Q: A histidine on a loop of the target lies against the nanobody's framework, next to a patch of helices. What are the two proteins?

A: The target is the small ribosomal subunit protein uS7 from Gammaproteobacteria, and the binder is a nanobody, numbered sequentially along its chain. All structures here are computed, and every verdict on binding is a prediction from the modeled interface, not a measurement.

Q: The target sequence is: MPRRRVVAKREVLPDPKFHNIGLAKFINVIMKDGKKSVAEKITYGALDSVANSKGTDGLEAFQKAIENISPMVEVKSRRVGGATYQVPVEVRPERRIALAMRWLVEASRKRGEKSMGMRLAGEIADAFENKGTAVKKKEDTHRMAEANKAFSHFRF

The starting nanobody is: EVQLQASGGGLVQPGGSLRLSCAASGINISDYVVSWYRQAPGKQREVVATITRGGKTYYQDSVEGRFTISRDMAKNTVYLQMNSLKPEDTAVYFCNAQHEDLPFEGYWGQGTQVTVSS

Predicted starting complex, target first:
């Protein structure tokens, strides 16, 4: 295999409200134009809304939502003998969480509610119930991997 | 089983020094972001100092220059050297370790009491 460039990891401190690195990473994912305080307000407001509507701790609801969105397998394109195949591969644990956060933000932004805070809250609440667009992205990703399981030995 | 054992608290006079220790078992602290928190009576728990996986340190403004966070990888232990202690530093101190790559994996130590009074 060709050597991949190793990108230096950005150090992430726990967030100021929940003291959680996972939430701090999510705030960085949802942030636009370096506006961290706006991203924090959106995120904390969404967690408060979900906590009120679900009667649970907001951080726990967020963690469950991320778990429900996190994929175990995905497909990658591989060229073998002049043909290209979609090859199922296991997703590394840290990438599972990164994909889940990205899909949560993308799904939230496509919702119809008036503010990003309300859109994020709705998607988290849906994902907490194992529903919604981000969970469907996970399910579709798993379905694609299953449909291509005959090519699993091309991973090597 | 993962454990964080915080120790080194006690009673000191203003201007005194203490060294807190957070000894870890069941994890390797080199994979974790380790922080010291404190909680005074009737107040919320607040971050005091953090050491990242890469060894970079961060301090709350009120303790910068007086407190030093450090680690000993061979002993799997994080320290908080507290100098020039003030009555305002009186609190229960806790250590916390969070995995940088698995960010919902985290652990809290038991508290150790620091009391600064004449």
């Amino acid at each position: 295999m060709p050597r991949r460039r190793v990108v230096a990891k950005r150090e992430v401190l726990p967030d100021p409200k929940f003291h959680n690195i996972g939430l701090a990473k999510f705030i960085n994912v949802i942030m636009k134009d370096g506006k961290k305080s706006v991203a924090e307000k959106i995120t904390y407001g969404a967690l408060d809304s979900v906590a009120n509507s679900k009667g649970t701790d907001g951080l726990e609801a967020f963690q469950k939502a991320i778990e429900n969105i996190s994929p175990m397998v995905e497909v990658k394109s591989r060229r073998v003998g002049g043909a290209t195949y979609q090859v199922p591969v296991e997703v590394r644990p840290e990438r599972r969480i990164a994909l889940a956060m990205r899909w949560l933000v993308e799904a939230s932004r496509k919702r119809g509610e008036k503010s990003m805070g309300m859109r994020l809250a709705g998607e988290i609440a849906d994902a907490f119930e194992n529903k919604g667009t981000a969970v469907k992205k996970k399910e579709d990703t798993h379905r694609m991997a299953e449909a291509n399981k005959a090519f699993s030995h091309f991973r090597f | 089983e993962v454990q964080l054992q915080a120790s080194g608290g006690g009673l000191v006079q203003p201007g005194g020094s203490l060294r807190l220790s957070c000894a870890a078992s069941g994890i390797n602290i080199s994979d974790y972001v380790v922080s010291w928190y404190r909680q005074a009576p009737g107040k919320q728990r607040e971050v005091v100092a953090t050491i990242t996986r890469g060894g970079k340190t961060y301090y709350q403004d009120s303790v910068e220059g007086r407190f030093t966070i450090s680690r000993d990888m061979a002993k799997n232990t994080v320290y908080l050297q507290m100098n020039s202690l003030k009555p305002e530093d009186t609190a229960v101190y806790f250590c916390n370790a969070q995995h940088e790559d698995l960010p919902f994996e985290g652990y809290w130590g038991q508290g150790t009491q620091v009391t600064v009074s004449s």

How do they meet?

A: That histidine, the target's His19, touches the binder's Tyr37. The binder's CDR2 loop meets target Glu11 and Leu13, while CDR3 reaches the helices around Ile21 and Phe62. Each variant makes one replacement in the binder and is compared with the best design so far.

Q: What does glycine 55 to serine do?

A: The calculation registers essentially no change. Neither residue at this CDR2 position keeps a steady contact with the target, so the added hydroxyl has no evident partner. Gly55 stays.

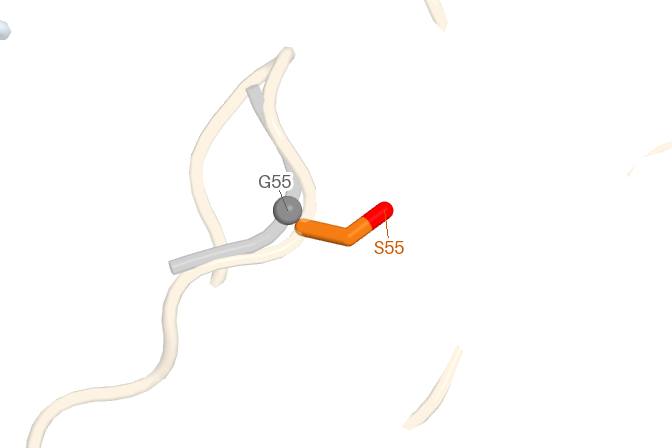
Glycine 55 to serine has no target residue near enough to draw; in the close-ups, old side chains are gray, new ones orange and target residues blue. Only one of the repeated predictions is pictured each time, with dashes for its possible hydrogen bonds; the discussion ignores those that don't recur across predictions.

Q: What about phenylalanine 104 to tyrosine, in CDR3?

A: It is strongly disfavored by the calculation. Phe104 packs against the target's Gly22, Phe62, Gln63, Ile66 and Met101, a largely nonpolar pocket. With tyrosine, no reliable binding arrangement emerges. The pocket may lack room or a partner for the hydroxyl.

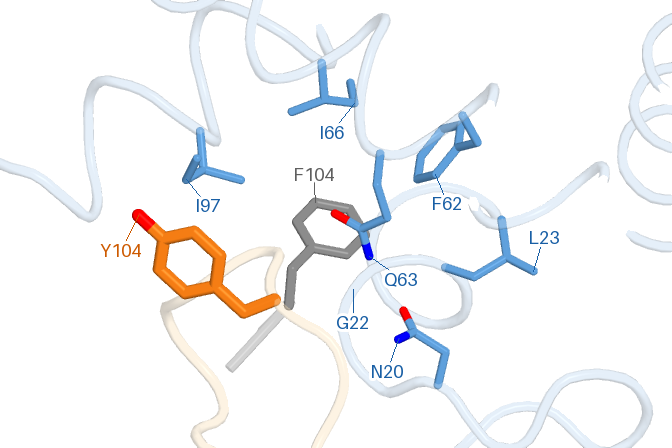
Phenylalanine 104 to tyrosine, with target Gly22, Phe62, Gln63 and Ile66.

Q: And phenylalanine 104 to glutamine?

A: That is computed to be highly unfavorable, and again the complex cannot be placed with confidence. A flexible, polar amide is probably a poor substitute for a flat ring among greasy side chains. Phe104 remains.

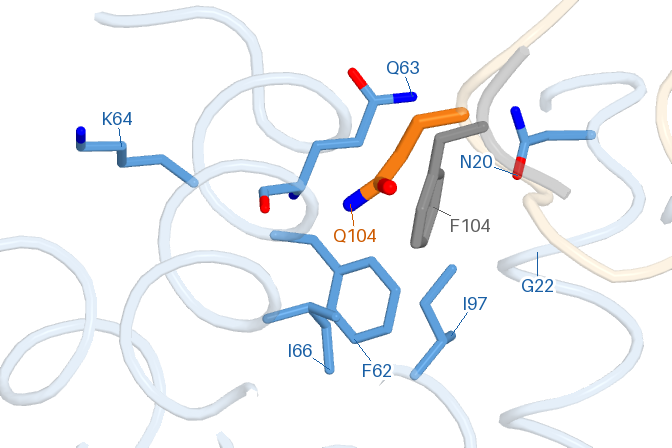
Phenylalanine 104 to glutamine, overlaid on the earlier pose, with target Phe62, Gln63 and Ile66.

Q: How does glycine 106 to tyrosine fare?

A: The calculation favors it, and it becomes the best design so far. Gly106, in CDR3, has no lasting target contact, whereas Tyr106 grazes the target's Asn20, Leu59 and Gln63. Such light contact hardly explains the gain; replacing flexible glycine might also steady the loop.

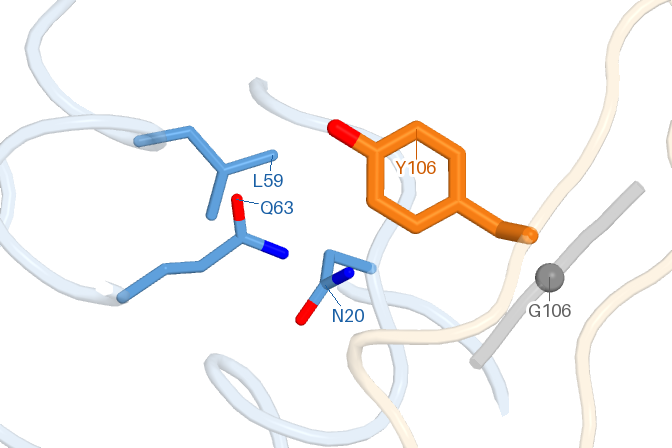
Glycine 106 to tyrosine, with target Asn20, Leu59 and Gln63.

Q: With Tyr106 in place, what comes of phenylalanine 104 to tryptophan?

A: It is heavily disfavored by the calculation and dropped. Phe104 here rests on the target's Phe62, Gln63 and Ile66, but the tryptophan variant finds no dependable pose. Together with tyrosine and glutamine, this suggests a pocket selective for both shape and nonpolar character.

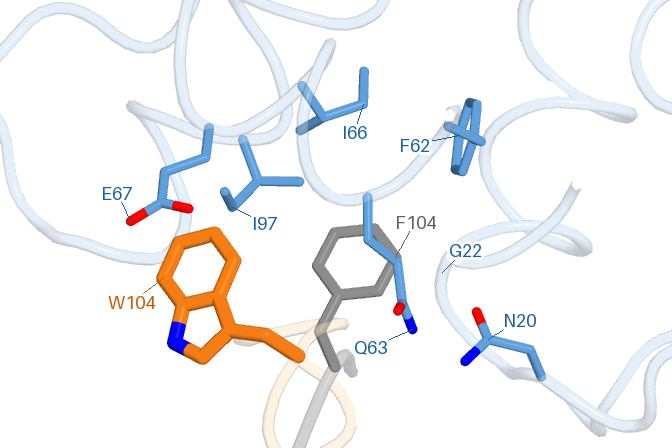
Phenylalanine 104 to tryptophan, with target Phe62, Gln63 and Ile66.

Q: What happens with tyrosine 106 to threonine?

A: The computed result is about level, so Tyr106 stays. Threonine brushes only the target's Asn20, giving up Leu59 and Gln63, and the binder's Pro103 loses its packing on target Ile97. An aromatic ring therefore seems inessential at 106.

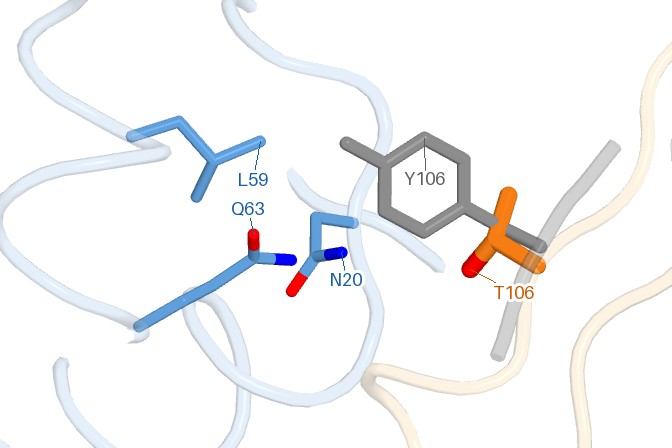
Tyrosine 106 to threonine, with target Asn20, Leu59 and Gln63.

Q: And tyrosine 106 to arginine?

A: This variant is computed to be very unfavorable and is set aside. In place of tyrosine's light contacts, there is no trustworthy pose to inspect. Since two neutral side chains are accepted, the positive charge may be the trouble, especially against a target rich in lysine and arginine.

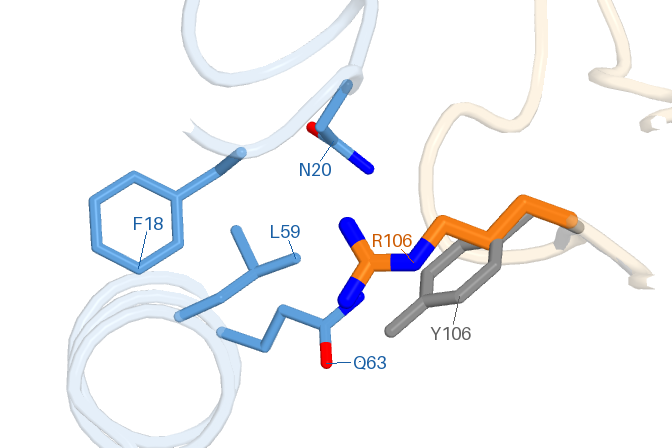
Tyrosine 106 to arginine, overlaid on the earlier pose, with target Asn20, Leu59 and Gln63.

Q: What does glutamate 100 to tyrosine do in CDR3?

A: It is computed to be favorable and is carried forward. Glu100 offers only a backbone hydrogen bond to the target's Lys25. Tyr100 keeps that, packs against target Glu11, Val12, Ile21 and Lys25, and hydrogen bonds to the Val12 backbone. Its ring and hydroxyl plausibly suit this gap between loop and helix. Meanwhile the binder's Arg53 gains packing, a salt bridge and a backbone hydrogen bond with target Glu11, while the binder's Thr52 loses its bond there.

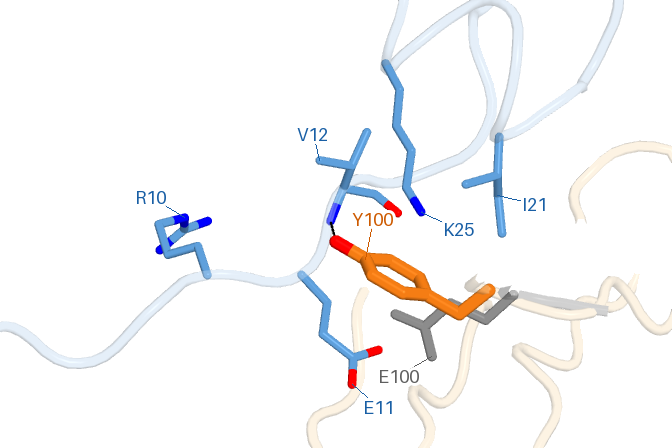
Glutamate 100 to tyrosine, with target Glu11, Val12, Ile21 and Lys25.

Q: How about leucine 102 to isoleucine?

A: The calculation disfavors it, so leucine stays. In CDR3, Leu102 lies against the target's Pro93 and Glu94; isoleucine keeps only Pro93. The binder's Pro103 also loses its packing on target Ile21 and a backbone hydrogen bond to Asn20. Branching closer to the backbone may shift the loop's tip.

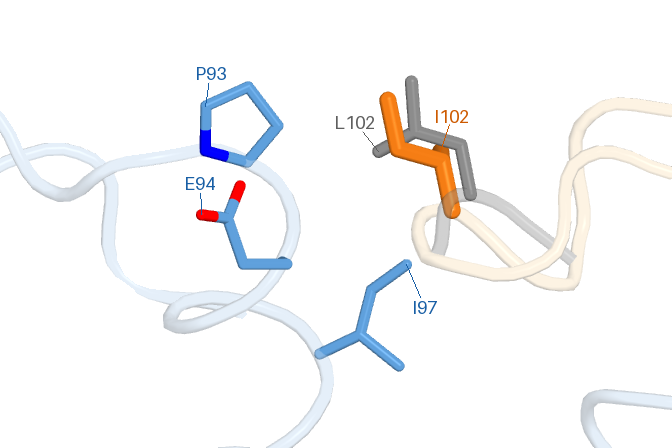
Leucine 102 to isoleucine, with target Pro93, Glu94 and Ile97.

Q: What follows from tyrosine 58 to methionine, in CDR2?

A: Favored by the calculation, this variant is now the best design so far. Tyr58 packs on the target's Leu13, while Met58 only skims Leu13 and Pro14. The benefit may arise elsewhere: the binder's Ser35 and Thr50 now hydrogen bond to target His19, and its Val47 packs against that ring. The binder's Lys56 also leaves the like-charged target Arg10, although Arg53 gives up its salt bridge and packing with Glu11. A slimmer side chain perhaps lets the surfaces settle differently.

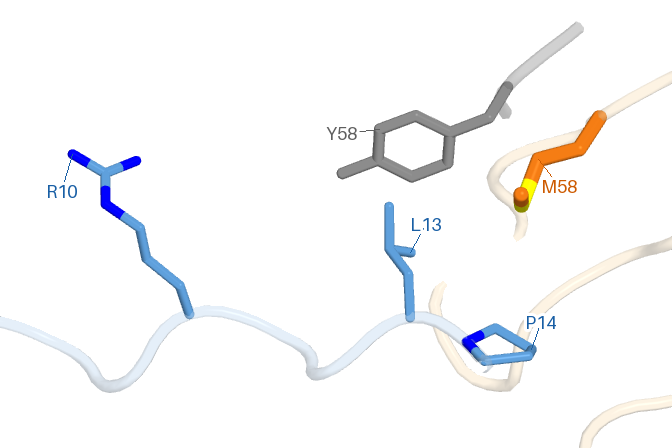
Tyrosine 58 to methionine, with target Arg10, Leu13 and Pro14.

Q: With Met58 included, what about glutamine 98 to serine?

A: It is computed to be unfavorable and is not kept. Gln98, in CDR3, packs on the target's Asn20 and Ile21 and hydrogen bonds to the Ile21 backbone. Serine, apparently too short, scarcely reaches Ile21. The binder gains packing on target Phe18 and Pro14 but loses hydrogen bonds to His19 and Glu11.

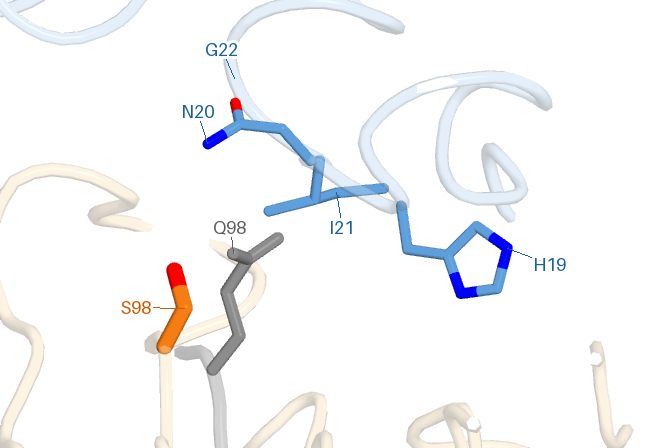
Glutamine 98 to serine, with target His19, Asn20 and Ile21.

Q: And serine 35 to glycine, in CDR1?

A: This replacement is disfavored by the calculation, and serine remains. Glycine lacks the hydroxyl that bonds to the target's His19 and makes no steady contact. The binder's Gln98 also loses its packing on target Asn20 and Ile21. Met58 gains packing on His19, but that seemingly cannot compensate.

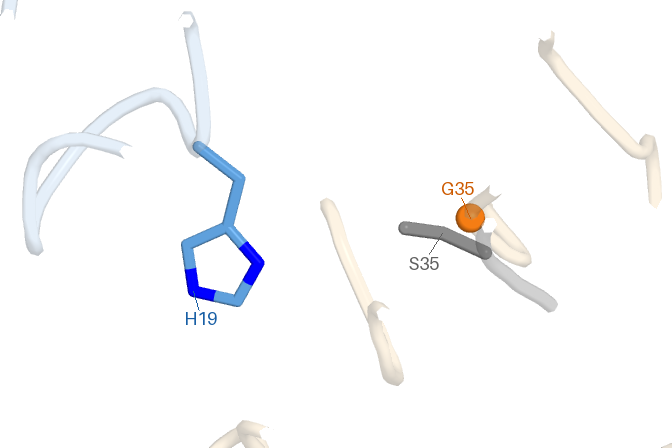
Serine 35 to glycine, with target His19.

Q: How does valine 33 to tyrosine turn out?

A: The calculation disfavors it sharply, so Val33 stays. This CDR1 valine packs on the target's Ile21. Tyrosine keeps that contact, adds target Val12 and Pro14, and hydrogen bonds to the Val12 backbone, so its own contacts do not explain the result. The bulk may displace neighbors: the binder's Arg53, Lys56 and Gln98 lose contacts with target Glu11, Leu13 and Asn20, respectively. The binder's Asp101 gains a salt bridge to target Lys25 but nears the like-charged Glu94.

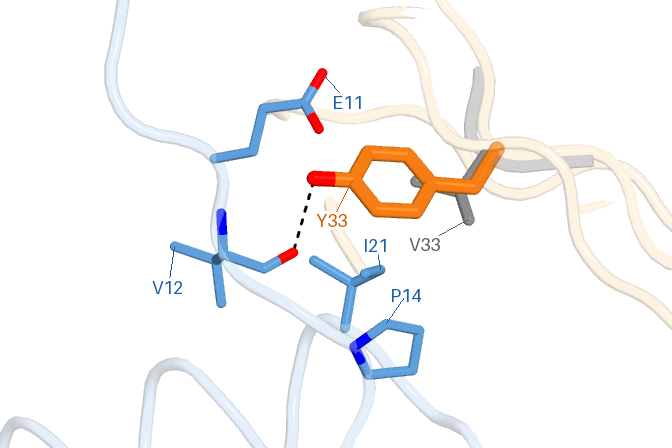
Valine 33 to tyrosine, with target Val12, Pro14 and Ile21.

Q: What is the effect of glycine 54 to tyrosine?

A: It is computed to be roughly neutral, and Gly54 is retained. Both residues at this CDR2 position hydrogen bond to the target's Glu11 through their backbone. The ring adds packing on Glu11, with no evident benefit.

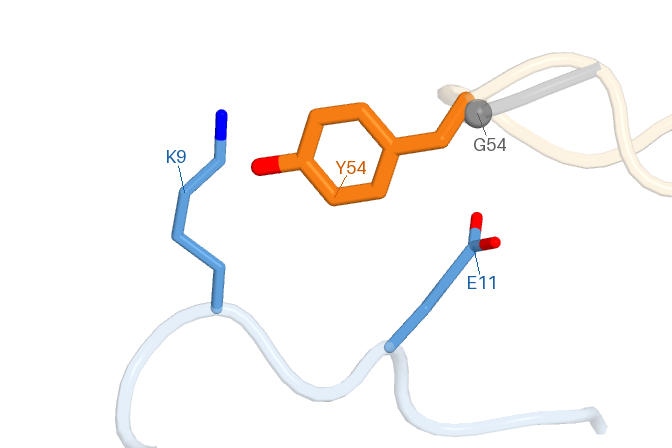
Glycine 54 to tyrosine, with target Lys9 and Glu11.

Q: What about glutamine 98 to tyrosine?

A: That is computed to be strongly unfavorable, and glutamine stays. Tyrosine still touches the target's Asn20 but loses both the packing and the hydrogen bond at Ile21. The binder's Ser35, Tyr100 and Pro103 also lose contacts with target His19, Lys25 and Ile21, respectively, while new ones form at Phe18 and Pro14. As with serine, the position seems to need glutamine's particular reach and amide.

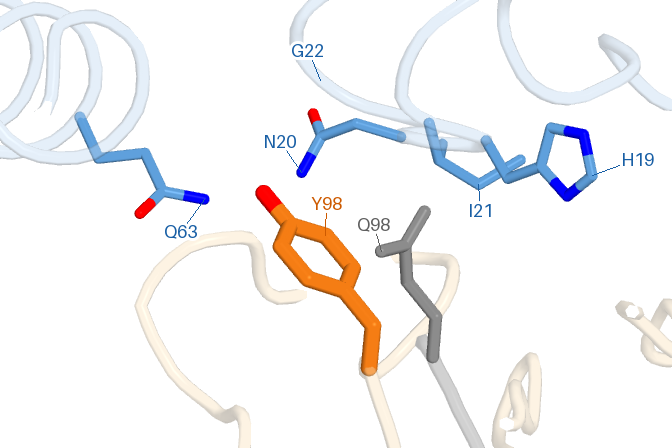
Glutamine 98 to tyrosine, with target His19, Asn20 and Ile21.

Q: And tyrosine 100 to tryptophan?

A: The calculation disfavors the replacement. Trp100 packs on the target's Lys9 and Glu11, abandoning tyrosine's contacts with Val12, Ile21 and Lys25, hydrogen bonds included. The binder's Ser35 and Thr52 also lose their bonds to target His19 and Glu11. The larger ring, lacking a hydroxyl, probably cannot fit the same gap.

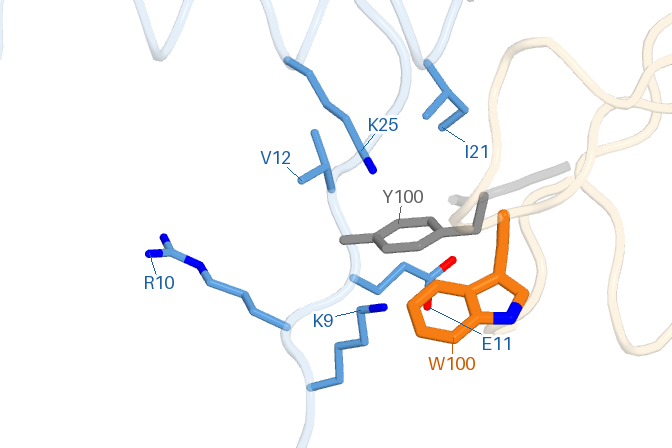
Tyrosine 100 to tryptophan, with target Lys9, Glu11, Val12, Ile21 and Lys25.

Q: Which design comes out best overall?

A: The one combining glycine 106 to tyrosine, glutamate 100 to tyrosine and tyrosine 58 to methionine. The calculation favors it strongly over the start, and its interface is predicted with confidence.

Its sequence is: EVQLQASGGGLVQPGGSLRLSCAASGINISDYVVSWYRQAPGKQREVVATITRGGKTMYQDSVEGRFTISRDMAKNTVYLQMNSLKPEDTAVYFCNAQHYDLPFEYYWGQGTQVTVSS

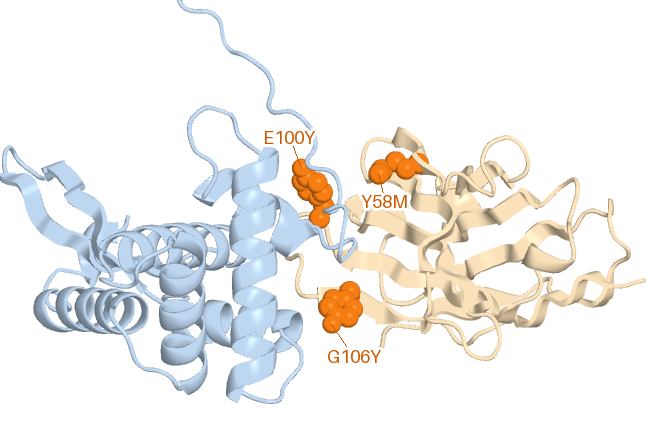
The final complex, with the target pale blue, the binder pale orange and the side chains that differ from the start as orange spheres.

Q: What does this target want from a binder?

A: The predictions favor a closely fitted CDR3: phenylalanine at 104 for the target's pocket around Phe62 and Ile66, leucine at 102 against Pro93 and Glu94, tyrosine at 100 linking Val12 to Lys25, and glutamine at 98 bonding to the Ile21 backbone. At 106, tyrosine or threonine serves about equally.

Elsewhere they favor a compact valine at 33 against the target's Ile21, a serine hydroxyl at 35 for His19, and methionine over tyrosine at 58, with CDR2 hydrogen bonding to Glu11. Positions 54 and 55 look indifferent to the replacements tried.

The predictions argue against polar or larger residues at 104, arginine at 106, isoleucine at 102, shrinking 35 or 98, and bulkier side chains at 33, 98 or 100, where any new contacts come at the cost of existing ones.